Q: What are the two sequences?

A: The target, an Immunity 53 family protein from Terriglobia (possibly one domain of it): MPPIEFLQSWYLAQCDGEWEHALGVTIETLDNPGWMVTIDLAGTPLEDHPMPPVRRELSPNDWLVCGVDHNRFRGQGDGQKLGEIIDIFQKWAAAKPGSRRSPR

The starting 76-residue minibinder: GKKRPGSIDMTLKVSVKSLEMVPTVVEMLRRGSLKRLKDYLSEEEYEEVVELVRKILRENVDRLFEPIQIRIRVVN

Computed backbone of the complex, before any changes:
Amino acid sequence: MPPIEFLQSWYLAQCDGEWEHALGVTIETLDNPGWMVTIDLAGTPLEDHPMPPVRRELSPNDWLVCGVDHNRFRGQGDGQKLGEIIDIFQKWAAAKPGSRRSPR
Amino acid sequence: GKKRPGSIDMTLKVSVKSLEMVPTVVEMLRRGSLKRLKDYLSEEEYEEVVELVRKILRENVDRLFEPIQIRIRVVN
């Protein structure tokens, strides 16, 4: 599944009237230039699940840092990394057993 | 040139995670977001701001998952 389509589907699966009001997904830009992606995990199946950090710093135009801290996925990368940041989230979320919302 | 009258208020959000990358990130900022400060600052003042930005970045490289935020306000 393409990363952006996964993020859209995952986001909708978390929506229950409360999560998307108080928490959510934020994509913003950095002055490097670059991208910052924040995905709130509290109240989702990914709450309290660790992620090994992904860190690459090859040049000012080729870098990426992703991880989980304080129940937030945080991805930062240069201007060409938005898709890869979301792909890293997708692969981490898919690797956890029960990452789907189980309770109805 | 001559300083522009008025003010500029900007917040930089910068990711840098190693001391070795700080010089190159500063040069990218000089070419980007910091460039507008030249309209509001003398050359000496501009270089002082750039050095303060460098110092802040060096002091904060250990913030792995957070961008470094730097607010700059100039009032002329």

Q: Where do they meet?

A: The binder's first strand and first helix meet the target loop carrying Asp31 and Asn32, and the helix also touches target Pro60. Two binder loops lie against target strands bearing Arg55, Glu57, Trp63, Val65, Arg74 and Gln76. All structures and binding outcomes here are computed predictions, not measurements.

Q: Is Met28Gln likely to make the binder stickier?

A: No, likely unchanged, so the starting design remains the running best. In the first helix, glutamine rests on target Pro60 as methionine does, and its added hydrogen bond to target Asn61 brings no evident gain.

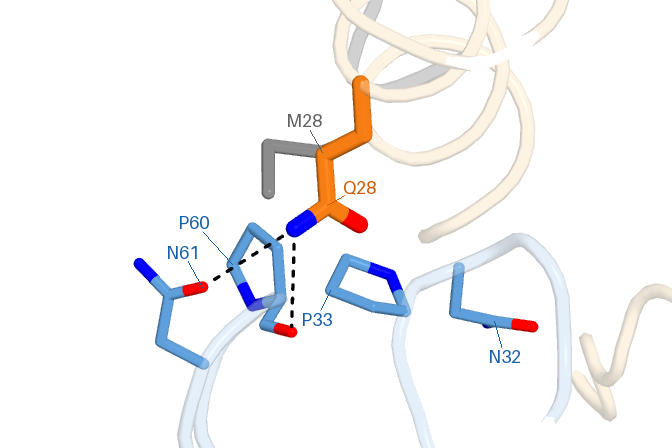
Met28Gln near target Pro60 and Asn61, with the old side chain gray, the new one orange and target residues blue. Dashes in these pictures mark polar contacts in a single prediction; the text goes by what most predictions agree on, which may be fewer bonds.

Q: Would Leu64Phe/Glu66Arg bind better or worse than the running best?

A: Worse, by prediction. Both sit in a binder loop. Phenylalanine loses leucine's contact with target Val65. Glutamate pairs with target Arg74, whereas arginine pairs with target Asp69 but brings positive charge near target Arg72 and Arg74. Repulsion or lost packing could be responsible.

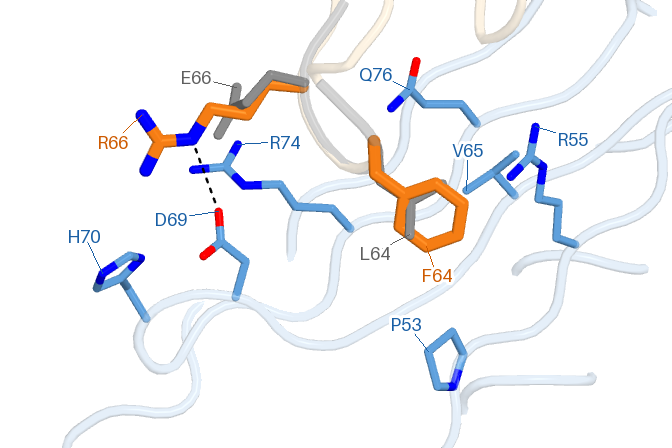
Leu64Phe/Glu66Arg with target Val65, Asp69 and Arg74.

Q: Is Ser15Glu a stronger or weaker binder?

A: Much weaker in the model. This loop position keeps its backbone hydrogen bond to target Asn32 and its contact with target Trp63, but loses serine's bond to target Gln76. A larger, charged side chain probably fits poorly here.

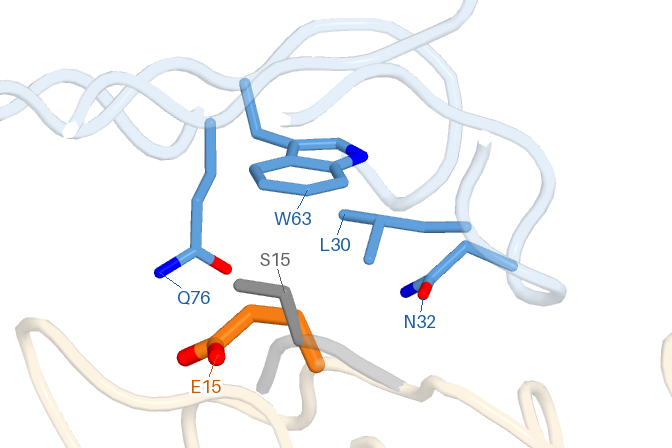
Ser15Glu with target Asn32, Trp63 and Gln76.

Q: Does Leu12Lys/Glu66Asp disrupt association?

A: Yes, it is predicted to be severely disrupted. Leu12, in the first strand, normally lies against target Asp31, and Glu66 pairs with target Arg74. The variant has no reliably placed complex, so its contacts cannot explain the drop.

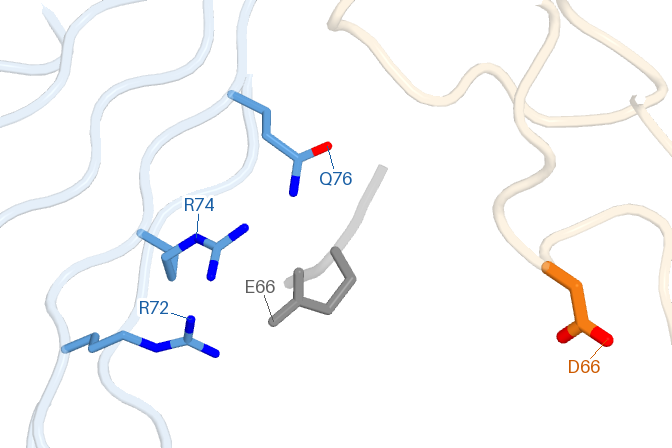
Glu66Asp laid onto the earlier design's pose, with target Arg72, Arg74 and Gln76.

Q: Does Leu12Met/Ser15Asp enhance binding?

A: No, it greatly reduces predicted binding. Methionine still touches target Asp31. Aspartate, like glutamate, stays against target Trp63 without bonding to target Gln76. This again suggests that acid is unwelcome at binder position 15, though methionine may contribute.

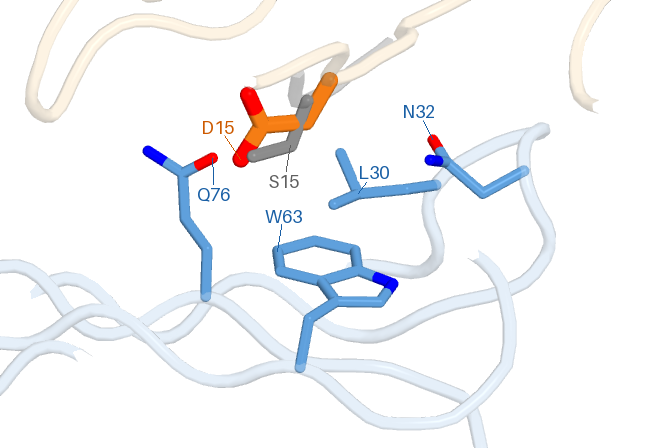
Ser15Asp with target Asn32, Trp63 and Gln76.

Q: Does Thr11Asp/Phe65Val favour or disfavour binding?

A: It is expected to disfavour binding. Strand position 11 only grazes target Asp31 either way. Binder Phe65 spreads from its loop across the target's strands, and the smaller valine loses target Pro53, Val65 and Asp69. Reduced coverage is a plausible cause, although the replacements are not separated.

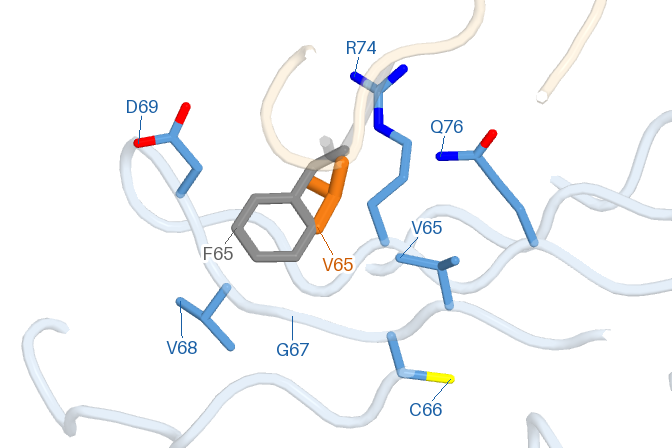
Phe65Val with target Val65, Cys66, Gly67, Asp69 and Arg74.

Q: Is Leu12Arg/Met21Asn likely to make the binder stickier?

A: No, likely far less sticky. Arginine still touches target Asp31, but neighbouring binder Lys13 loses a hydrogen bond to it. In the first helix, asparagine gives up methionine's packing on target Ser59 and Pro60 and merely brushes target Glu57. Either loss could matter.

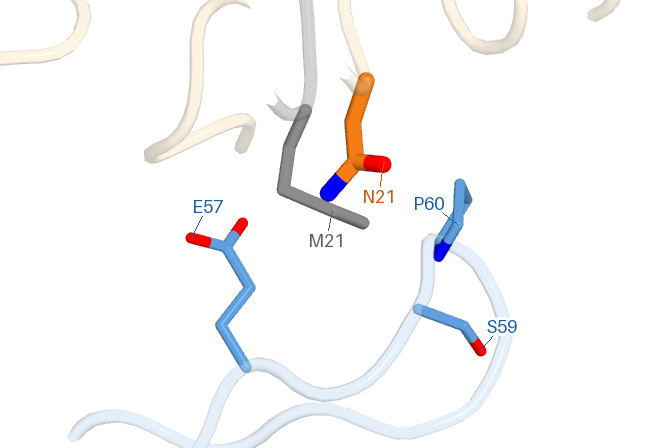
Met21Asn with target Glu57, Ser59 and Pro60.

Q: Would Lys17Phe bind better or worse than the running best?

A: Better, by prediction, and it becomes the running best. This loop residue keeps its backbone hydrogen bonds to target Arg55 and Glu57 and its contact with target Val65, while adding packing against target Glu57 and Trp63. The ring probably covers this partly nonpolar patch better than lysine, even as a few contacts elsewhere fall away.

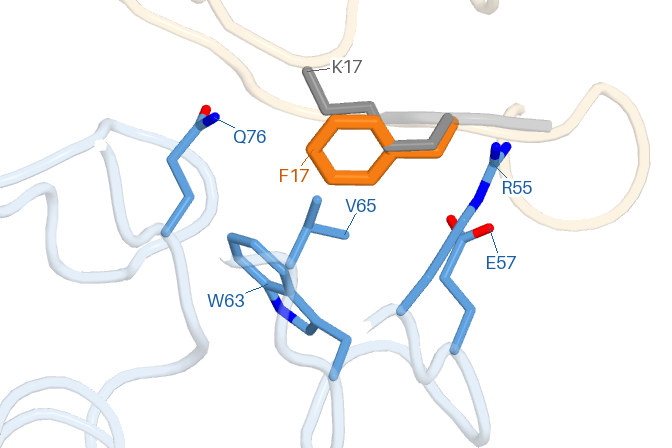
Lys17Phe with target Arg55, Glu57, Trp63 and Val65.

Q: Is Val49Thr a stronger or weaker binder?

A: Neither; it is modelled about on par and is not kept. In this second-helix position, neither side chain makes lasting contact with the target.

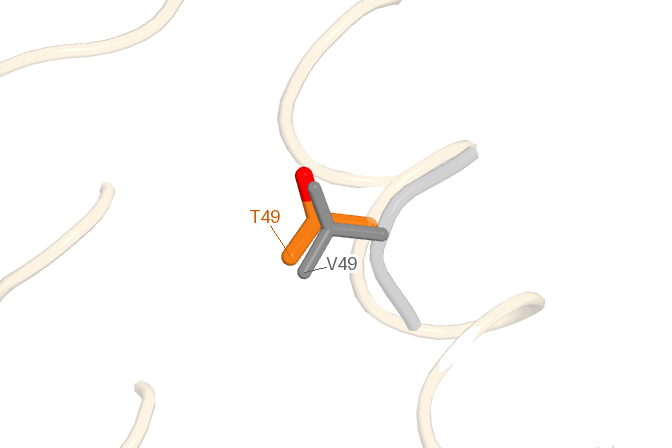
Val49Thr, with no target residue close enough to draw.

Q: Does Val16Thr/Ser18Gln disrupt association?

A: Yes, heavily, in the prediction. Threonine gains a contact with target Val65, while glutamine, like serine, only skims target Glu57. Between them, binder Phe17 loses its bond to target Arg55 and its packing on target Glu57 and Trp63, suggesting that its loop neighbours help position it.

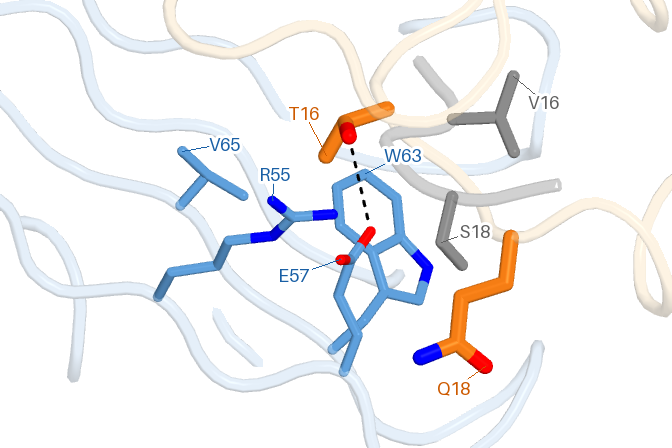
Val16Thr/Ser18Gln with target Arg55, Glu57, Trp63 and Val65.

Q: Does Phe17Lys/Phe65Thr enhance binding?

A: No, it reduces computed binding. Restoring lysine forfeits the contact with target Trp63 and the bond to target Arg55. Threonine still touches target Gly67 and Asp69, with its backbone bond shifting from target Arg74 to Gln76. Undoing the earlier gain may be explanation enough, so threonine's share is unclear.

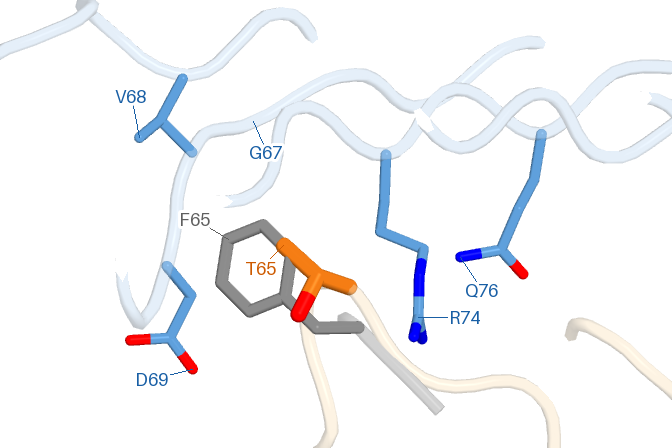
Phe65Thr with target Gly67, Asp69, Arg74 and Gln76.

Q: Does Phe17Asp favour or disfavour binding?

A: It strongly disfavours predicted binding. Aspartate forms a salt bridge with target Arg55, but sits near the negative target Glu57 and loses both backbone bonds and the packing on target Trp63. One ion pair apparently cannot repay those costs.

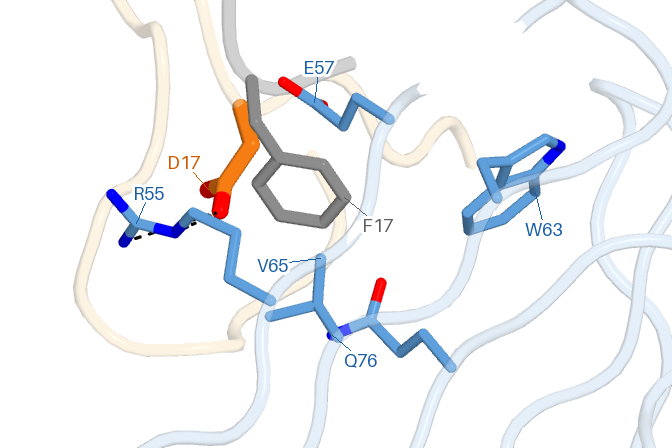
Phe17Asp with target Arg55, Glu57, Trp63 and Val65.

Q: Is Pro67Val likely to make the binder stickier?

A: No, likely unchanged, so proline stays. Both loop residues lie against target Leu30 and Met36, suggesting that either compact nonpolar side chain serves.

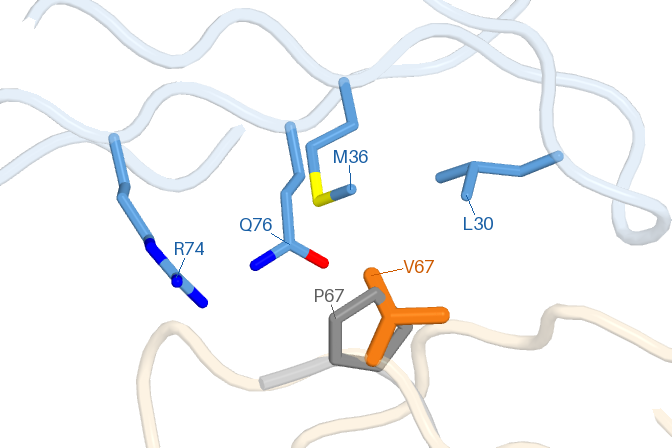
Pro67Val with target Leu30 and Met36.

Q: Would Ser33Glu/Phe65Leu bind better or worse than the running best?

A: Worse, according to the model. In the first helix, serine hydrogen-bonds to target Asp31, and glutamate replaces that bond with a like charge nearby. Leucine keeps phenylalanine's contacts with target Gly67, Asp69 and Arg74. Repulsion is the more visible explanation, but this round does not isolate it.

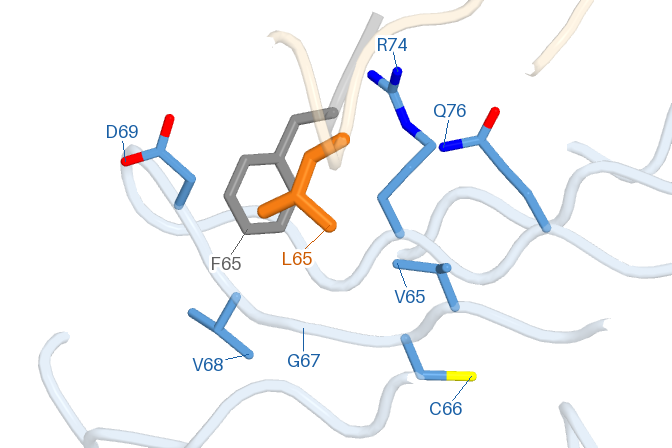
Phe65Leu with target Gly67, Asp69 and Arg74.

Q: Is Ser15Ala/Thr24Ala a stronger or weaker binder?

A: Stronger, as modelled, and both replacements join Phe17 in the running best. Ala15 keeps the backbone bond to target Asn32 and the contact with target Trp63, while Ala24, in the first helix, still rests on target Pro60. Small nonpolar groups may fit these spots better, though neither can be credited alone. Alanine also lacks the bond to target Gln76, so the acids at position 15 probably suffer from charge or size rather than that loss alone.

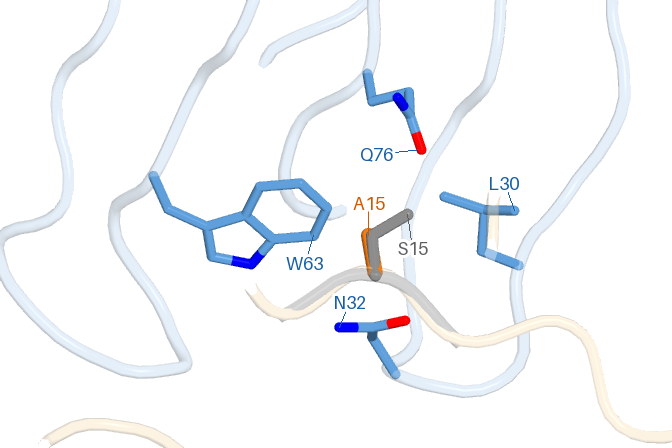
Ser15Ala with target Asn32, Trp63 and Gln76.

Q: Does Arg30Lys disrupt association?

A: No, predicted association is essentially unaffected, and arginine stays. This first-helix position keeps its charge and has no persistent target contact either way.

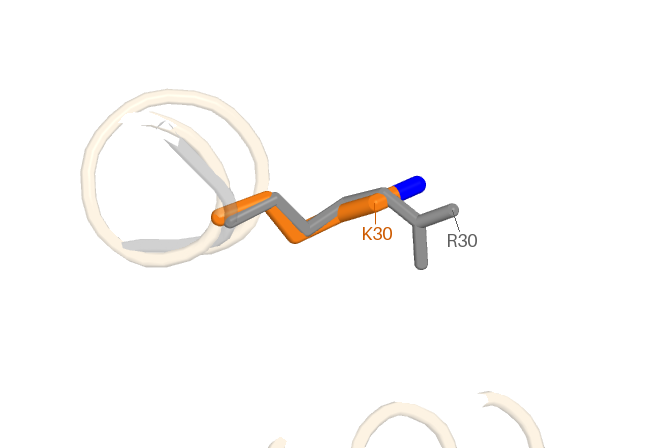
Arg30Lys, with no target residue near enough to draw.

Q: Does Val25Met enhance binding?

A: No, it reduces expected binding. From the first helix, valine hardly reaches target Asn32, whereas methionine presses against it and target Pro60. Added contact does not itself explain a loss, but the longer side chain may crowd the interface.

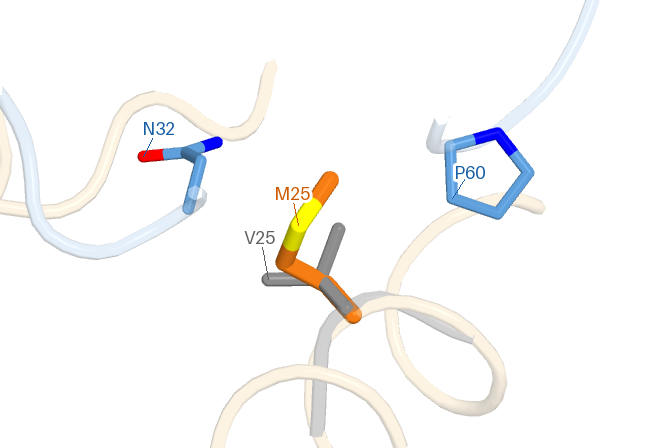
Val25Met with target Asn32 and Pro60.

Q: Which design is best overall?

A: The one carrying Ser15Ala/Lys17Phe/Thr24Ala, predicted to bind better than the start, with a confidently modelled interface.

Its sequence: GKKRPGSIDMTLKVAVFSLEMVPAVVEMLRRGSLKRLKDYLSEEEYEEVVELVRKILRENVDRLFEPIQIRIRVVN

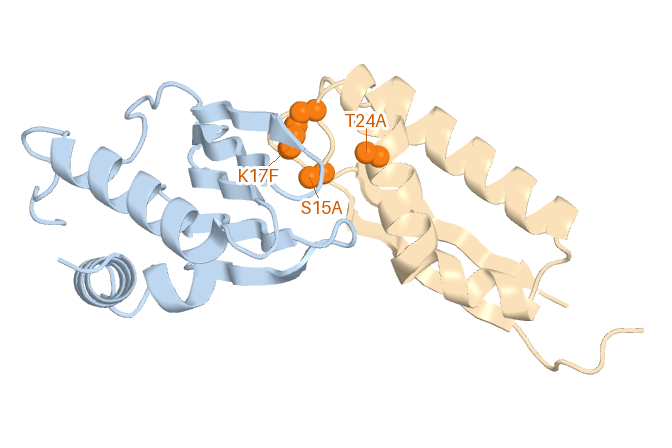
The final complex, with the target pale blue, the binder pale orange and side chains that differ from the start as orange spheres.

Q: What does this target want from a binder?

A: The predictions favour an aromatic ring at binder position 17, over target Glu57, Trp63 and Val65, with its loop neighbours preserved. They also favour the pair of small alanines at 15 and 24, against target Trp63 and Pro60.

The best design retains binder Leu12, Lys13, Leu29 and Ser33 around target Asp31, with Lys13 also pairing with target Glu28. Binder Met21 lies on target Ser59, Phe65 covers target Gly67 and Asp69, and Glu66 pairs with target Arg72 and Arg74. Binder position 67 accepts proline or valine against target Leu30 and Met36.

The predictions argue against acids at binder positions 15 and 17 and against lengthening Val25 to methionine. Less certainly, since the evidence comes from paired replacements, they discourage changing Leu12 or Met21, shrinking Phe65, and placing like charges beside target Asp31 or the two arginines.